The target is an alpha-L-arabinofuranosidase B arabinose-binding domain-containing protein from Streptomyces, possibly just one domain of it.

Target sequence: MPSPAASPTKGASDPKPAVVQRSVQSANYPDRYWHLSNGYVRLDAIGSGPEQREDSTFTLVKGLANSSCYSFLTSDGTYLRHRSFVLVKQRNDGSSLFQQDATFCARASYSGTVMLESVNYPGYFLRHERFQLKLERYEYSGQYRADSTFRLVEGLA

Starting binder sequence: SPFESDEEESEWFEHIFDRILDHAAPGMEEAKKKIREEFKKLMEELRKAKSEEEKRKVFEEFLKKVEKLNPEVYKKIKDNLEFLFELYLEFNK

Predicted complex (target, then binder):
């Protein structure tokens, strides 16, 4: 069992934001990816179907509220944002709140992986629970780190 | 439904609700305890409801109970609760 890790902090090795198409692979479930389904984000195994591959591929853009962070643009022109601590898609309404809710800052975890911290909820990271993506306050435990650690990989689409 | 059981779904929504309450009402432990008890009852009533109309009625009654228990907390969490309810309906259609 991996030891509980110290809270991830912003460091010199943090990935810099780019405009690229990526899928988000779970580190502890490496056969599963973020998958947009009915407006919310699951962690699913993705087959060869073009729709599910498109729904698991996001365009990473400069964070709407912080250009050193990311926002996740979907193929239908919406963004991923936290809302009520759940990761969902929504259109950009131009508000400061939306733009903050849609901005996540990558923090290096272990080799080739990141944790994704909310820009407006410092100390809260995206994690999966029962294969649904949610936003949760950092806990120094192996399980939290495992559930909140992801790889930004070549888009499956 | 993305859950394997009604219990798994209820636990997931209760955990999210706990995060909403703790964020909105730090340190208000007695009020939060009463509101959590009402949320657990809500989840049980939603599982019994047969139609979306009945589910909406159950949810509206829950909101009234939260408002009566603590109007200040109610104002802070109402929008989040309405969003969670719509998510519940989506998961169960």
């Amino acid at each position: 069992m991996p030891s509980p890790a110290a809270s991830p902090t912003k460091g010199a090795s943090d990935p810099k934001p780019a405009v690229v198409q990526r899928s988000v692979q779970s580190a502890n479930y490496p056969d599963r990816y973020w998958h947009l389904s009915n407006g919310y984000v699951r962690l699913d195994a993705i087959g060869s179907g073009p729709e599910q591959r498109e729904d698991s591929t996001f365009t990473l853009v400069k964070g709407l509220a912080n250009s050193s962070c990311y926002s996740f643009l979907t193929s239908d022109g919406t963004y991923l944002r936290h809302r009520s601590f759940v990761l969902v898609k929504q259109r950009n309404d131009g508000s400061s709140l939306f733009q903050q809710d849609a901005t996540f800052c990558a923090r290096a975890s272990y080799s080739g992986t990141v944790m994704l911290e909310s820009v407006n909820y410092p100390g809260y990271f995206l994690r999966h629970e029962r294969f649904q993506l949610k936003l949760e306050r950092y806990e120094y435990s192996g399980q939290y780190r495992a559930d909140s650690t992801f790889r930004l990989v070549e888009g499956l689409a | 439904s993305p859950f394997e059981s009604d219990e798994e779904e209820s636990e997931w929504f209760e955990h999210i609700f706990d995060r909403i309450l703790d964020h909105a009402a730090p340190g208000m432990e007695e009020a939060k305890k009463k509101i959590r008890e009402e949320f657990k009852k809500l989840m049980e009533e939603l599982r019994k409801a047969k139609s979306e109309e009945e589910k909406r009625k159950v949810f509206e009654e829950f909101l009234k109970k939260v408002e009566k228990l603590n109007p200040e907390v109610y104002k802070k969490i109402k929008d989040n609760l309405e969003f969670l309810f719509e998510l519940y309906l989506e998961f169960n259609k």

All structures and binding outcomes here are computational predictions, not measurements.

Should a variant with E11L and I16Y bind worse than the starting design? Both sit in the binder's helix 1, where E11 forms a salt bridge with target R130 and I16 rests against target V86 and K134.

Prediction: Yes, it should bind worse. The model cannot place this variant reliably. Leucine gives up the charge pairing and tyrosine may crowd the space isoleucine fills, but either replacement could be responsible.

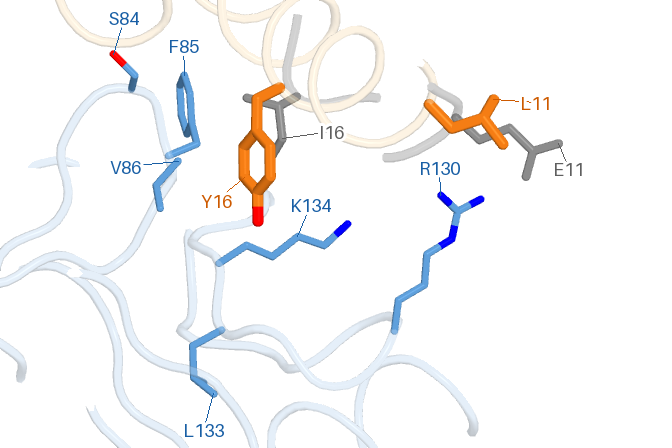
E11L and I16Y near target V86, R130 and K134, with old side chains in gray, new ones in orange and target residues in blue. In every panel, a dashed line is a polar contact in that particular model; the text goes by what most predictions agree on, which may be fewer bonds.

Does L87R damage the interface? Binder L87, in helix 4, lies against target Y40 and V86.

Prediction: Yes, binding likely suffers badly. No dependable bound arrangement emerges. Arginine probably brings a long, charged side chain into a hydrophobic patch better served by leucine.

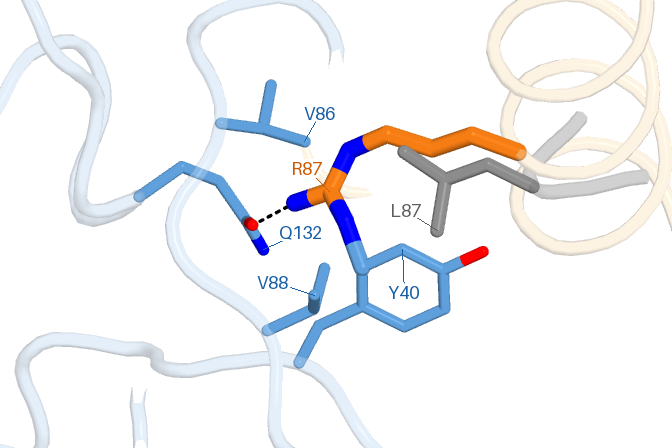
L87R with target Y40, V86, V88 and Q132.

Is the variant with H15N and F91L predicted to be the better binder? Binder H15, in helix 1, hydrogen-bonds to target E129, while F91, in helix 4, touches target Y40.

Prediction: No, it is predicted to be worse, and its position on the target is uncertain. The shorter asparagine may not reach E129, or leucine may fit Y40 less well. This variant cannot separate the two.

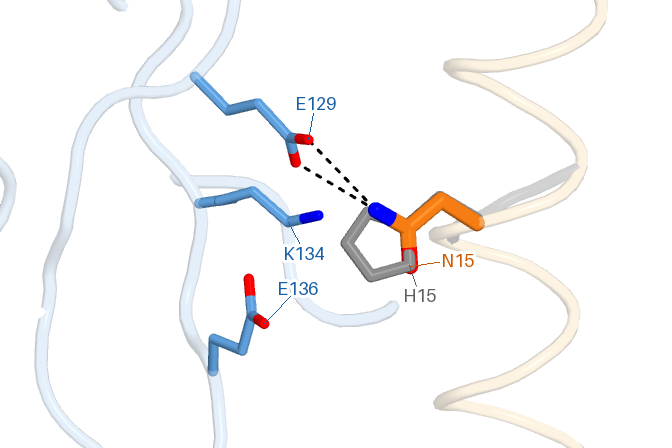
H15N with target E129, K134 and E136.

Would one anticipate weaker binding from N80D? Binder N80, in helix 4, sits against S84 in a target loop, with hydrogen bonding that includes its own backbone.

Prediction: No, much stronger binding is anticipated, and this becomes the best design so far. D80 still touches and hydrogen-bonds to S84, though no longer through its backbone, and binder F83 gains contact with target S84 and V86. A carboxylate is a good acceptor for a serine hydroxyl and may help seat helix 4.

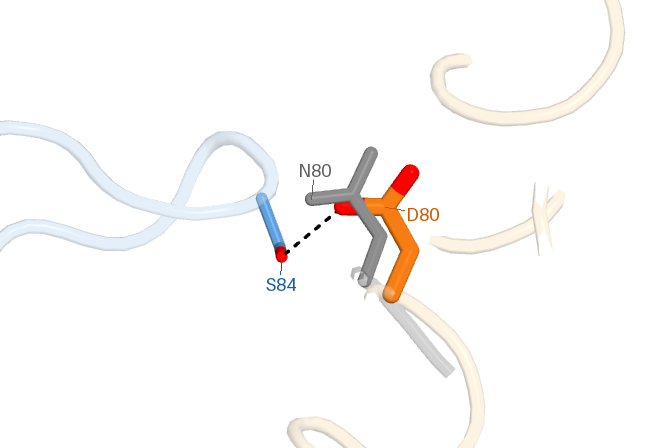
N80D beside target S84.

What do I16E and F91N do to binding? In the N80D design, binder I16 meets target V86 and K134, and binder F91 meets target Y40 and Q132.

Prediction: They weaken it greatly, leaving no trustworthy model of the complex. Glutamate could in principle pair with K134, but both replacements remove hydrophobic surface, which is the likely cost. How it divides between them is unknown.

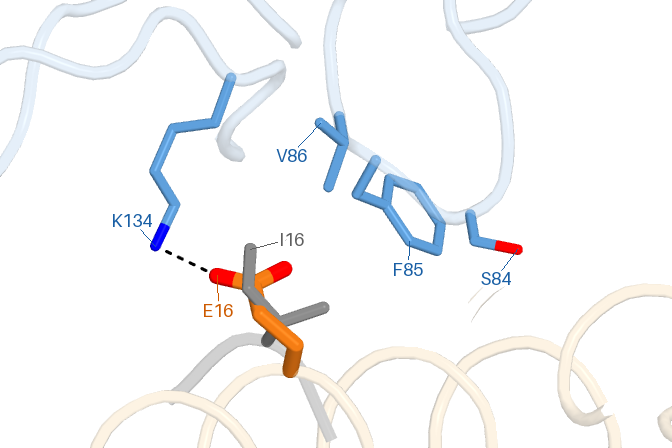
I16E with target S84, F85, V86 and K134.

Should we expect W12F with F83V to bind worse than the best design so far? Binder W12, in helix 1, touches target V86, E129, R130 and Q132 and hydrogen-bonds to the E129 backbone. Binder F83, in helix 4, covers target R83, S84, V86 and V88.

Prediction: Yes, it should bind far worse. F12 loses V86 and, lacking tryptophan's ring NH, the hydrogen bond. At position 83, valine gains a backbone hydrogen bond to target Y40 but loses V86 and V88. Binder L87 also leaves V86, and the E11 salt bridge disappears. Together, the smaller side chains seem to leave the target's valines poorly covered.

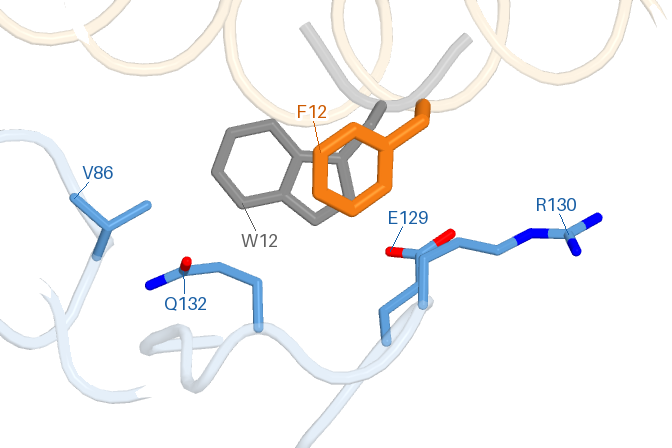
W12F with target V86, E129, R130 and Q132.

Does combining A31L with F91M harm the interface? Binder A31, in helix 2, has no steady contact with the target, while F91 lies against target Y40 and Q132.

Prediction: No, binding likely benefits, and both replacements join N80D in the best design so far. L31 makes no steady contact either, and M91 keeps only Y40. Binder P2 gains contact with target Y40 and R42, including a backbone hydrogen bond to R42, while a few contacts elsewhere fade. Flexible methionine may let the binder settle differently, or leucine may firm up its fold, so neither can take the credit alone.

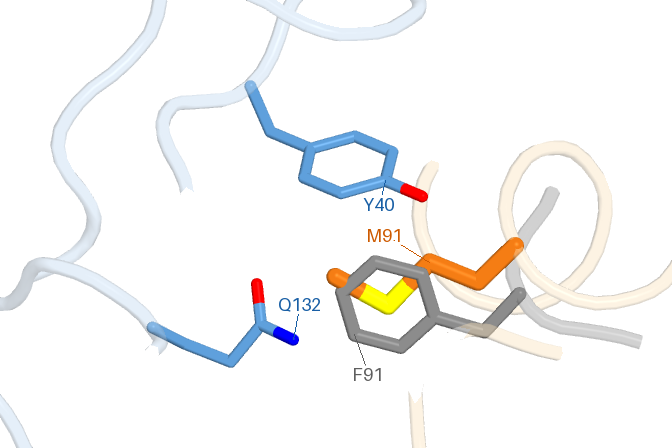
F91M with target Y40 and Q132.

Is A24Q predicted to make a better binder? Binder A24 sits in helix 1 without any lasting target contact.

Prediction: No, it is predicted to be comparable, and alanine stays. Q24 does not engage the target either, which probably explains the tolerance. A salt bridge appears between binder R19 and target E136, without a clear benefit.

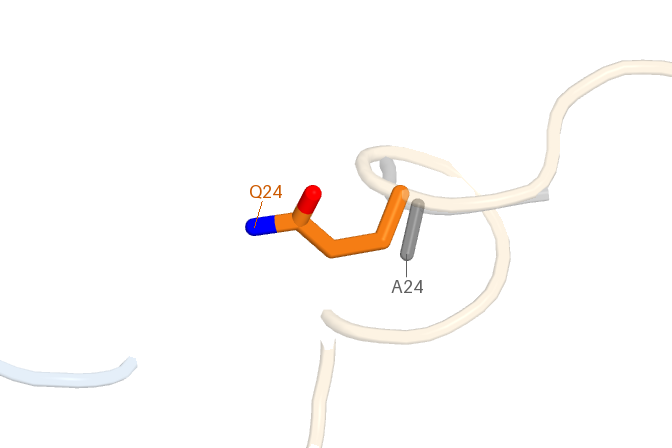
A24Q, with no target residue close enough to be drawn.

Would one anticipate the F83N variant to bind less well? In the best design so far, binder F83 rests against target R83, S84 and V88.

Prediction: Yes, far weaker binding is anticipated. N83 keeps R83 and hydrogen-bonds to S84 but loses V88, and binder F3 loses target R130. A small polar group apparently cannot make up for the ring's broad nonpolar surface.

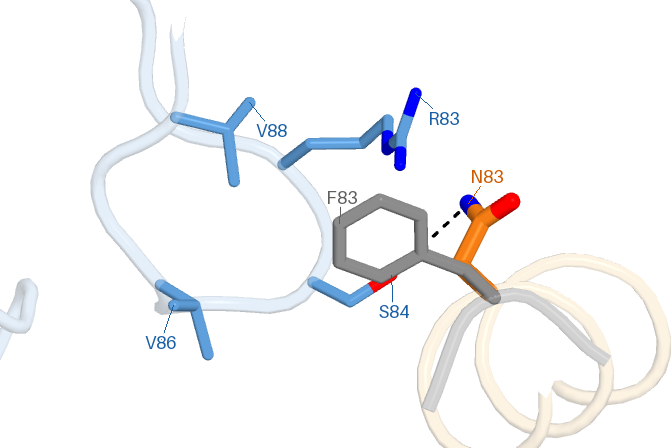
F83N with target R83, S84, V86 and V88.

How do E8K and K93P affect binding? Binder E8, in helix 1, lies along target R130 and forms a salt bridge with it. K93, at the binder's C-terminus, only grazes target N38.

Prediction: They weaken it. K8 still touches R130, now setting positive charge against positive charge, and P93 has no steady contact. Repulsion in place of a salt bridge is the likeliest explanation, though proline may contribute.

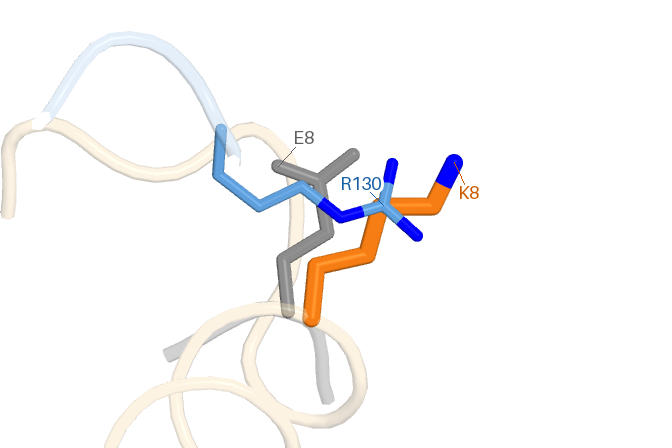
E8K beside target R130.

Should F83W bind worse than the best design so far? It replaces the binder phenylalanine that meets target R83, S84 and V88.

Prediction: Yes, it should bind far worse, and the model finds no convincing way to seat it. Tryptophan is also aromatic, so its larger double ring is probably a poor fit for the space.

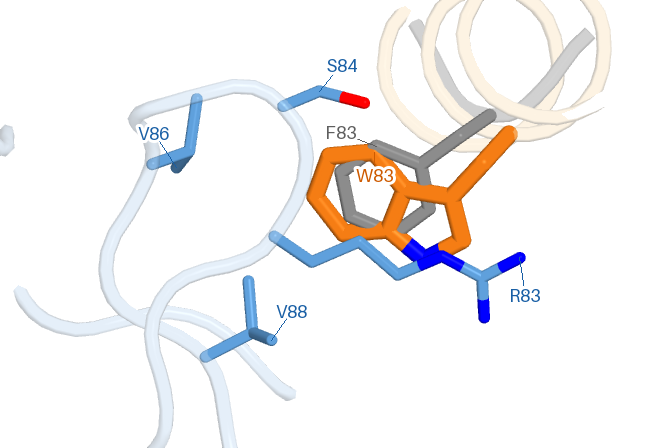
F83W with target R83, S84, V86 and V88.

Does R19Q hurt the interface? Binder R19, in helix 1, currently touches only target F85.

Prediction: No, it likely benefits binding, and R19Q is carried into the best design so far. Q19 keeps F85, touches E136 and hydrogen-bonds to the backbone of target L135 and R137. Binder I16 also gains F85. Glutamine's amide can both donate and accept hydrogen bonds, which plausibly suits the exposed backbone of this strand.

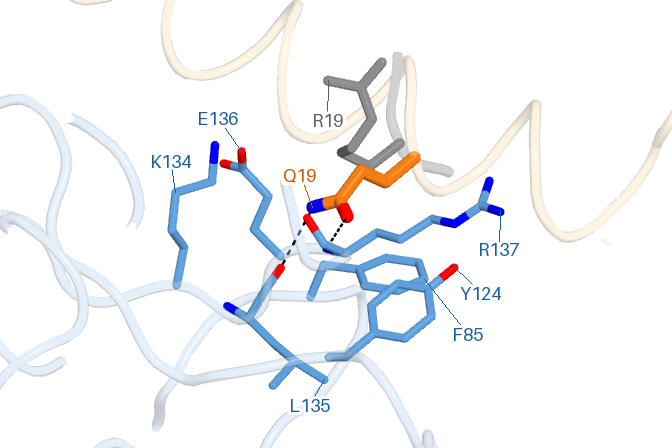
R19Q with target F85, L135, E136 and R137.

Is the P2Q variant predicted to be the better binder? P2, in the binder's N-terminal loop, touches target R42 and Q132, and its backbone hydrogen-bonds to R42.

Prediction: No, it is predicted to be comparable, so proline remains. Q2 lies against Y40, hydrogen-bonds to Y40 and R42, and uses its backbone to bond with R42 and Q132. These bonds may simply replace bonds to water, or be offset by the loss of proline's rigidity.

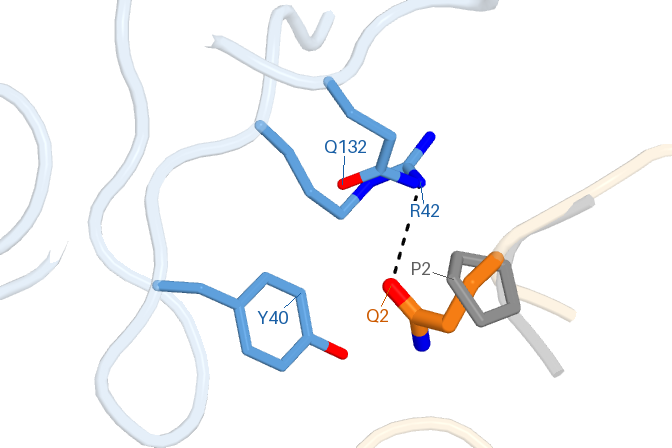
P2Q with target Y40, R42 and Q132.

Would one anticipate weaker binding from F83L? Binder F83 now spans target R83, S84, V86 and V88.

Prediction: Yes, much weaker binding is anticipated. L83 keeps R83 and S84 and gains a backbone hydrogen bond to Y40, but loses both valines. Binder P2 also loses target R42. Hydrophobicity alone seems insufficient here: with asparagine and tryptophan also faring poorly, phenylalanine's size and flat shape appear to matter.

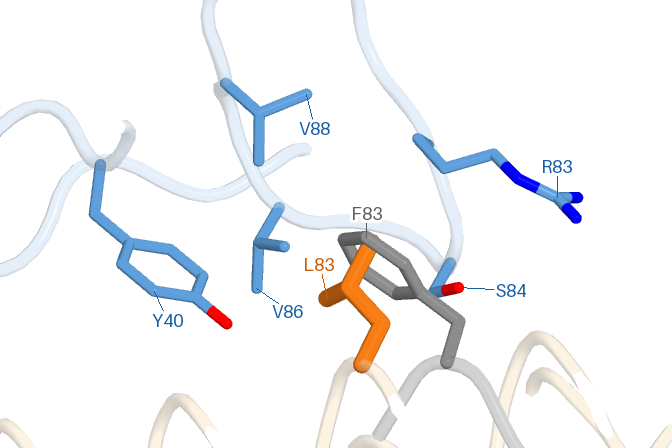
F83L with target Y40, R83, S84, V86 and V88.

What do I20S and H23Q do to binding? In the binder's helix 1, both I20 and H23 touch target F85, and H23 also contacts and hydrogen-bonds to target Y121.

Prediction: Nothing notable; binding holds steady, and neither replacement is kept. S20 only brushes F85, while Q23 trades the histidine's contacts for a hydrogen bond to target Y124. This end of the helix may contribute little, or the new bond may offset the losses.

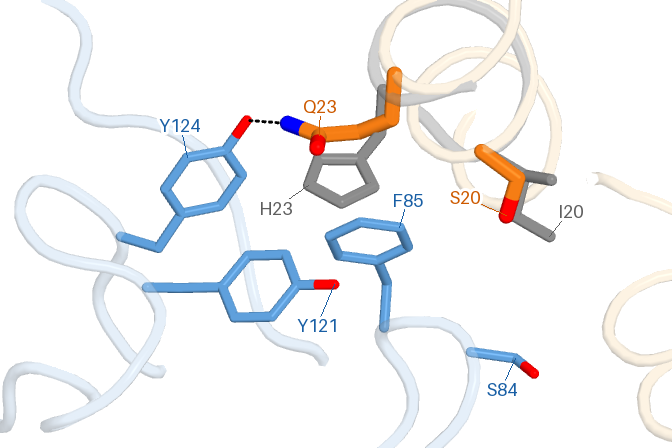
I20S and H23Q with target F85, Y121 and Y124.

The best design overall carries R19Q, A31L, N80D and F91M. It is predicted to bind far better than the starting design, and its interface is modelled with confidence.

Final binder sequence: SPFESDEEESEWFEHIFDQILDHAAPGMEELKKKIREEFKKLMEELRKAKSEEEKRKVFEEFLKKVEKLNPEVYKKIKDDLEFLFELYLEMNK

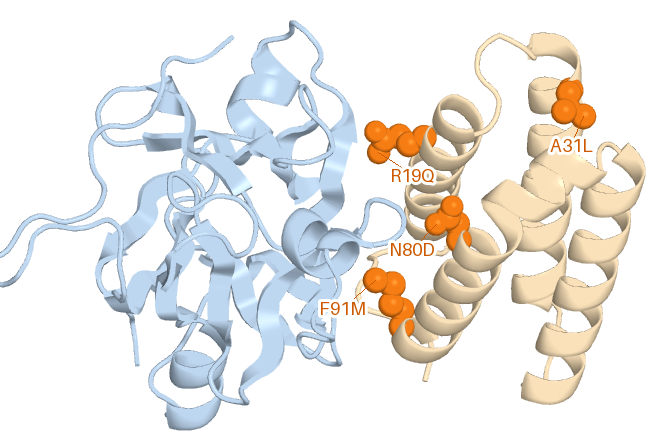
The final complex, with the target in pale blue, the binder in pale orange and side chains that differ from the start as orange spheres.

What does this target want from a binder? The predictions favor hydrophobic cover from helices 1 and 4 over target Y40, F85, V86 and V88. Binder F83 is the clearest requirement, since leucine, asparagine and tryptophan each bring a large predicted loss. Position 87 favors leucine over arginine. W12 and I16 also look worth keeping, and methionine serves at position 91, although these positions change only in paired replacements.

Around that patch, the predictions favor well-placed polar groups on the binder: aspartate at 80 for target S84, and glutamine at 19 for the backbone of target L135 and R137. More tentatively, they favor glutamates at 8 and 11 facing target R130, and histidine at 15 for target E129. Binder positions 2 and 24, and 20 and 23 together, tolerate the polar replacements tried. The predictions argue against resizing F83, putting charge into the hydrophobic patch, placing a positive residue beside R130, or assuming that extra hydrogen bonds will make up for lost hydrophobic contact.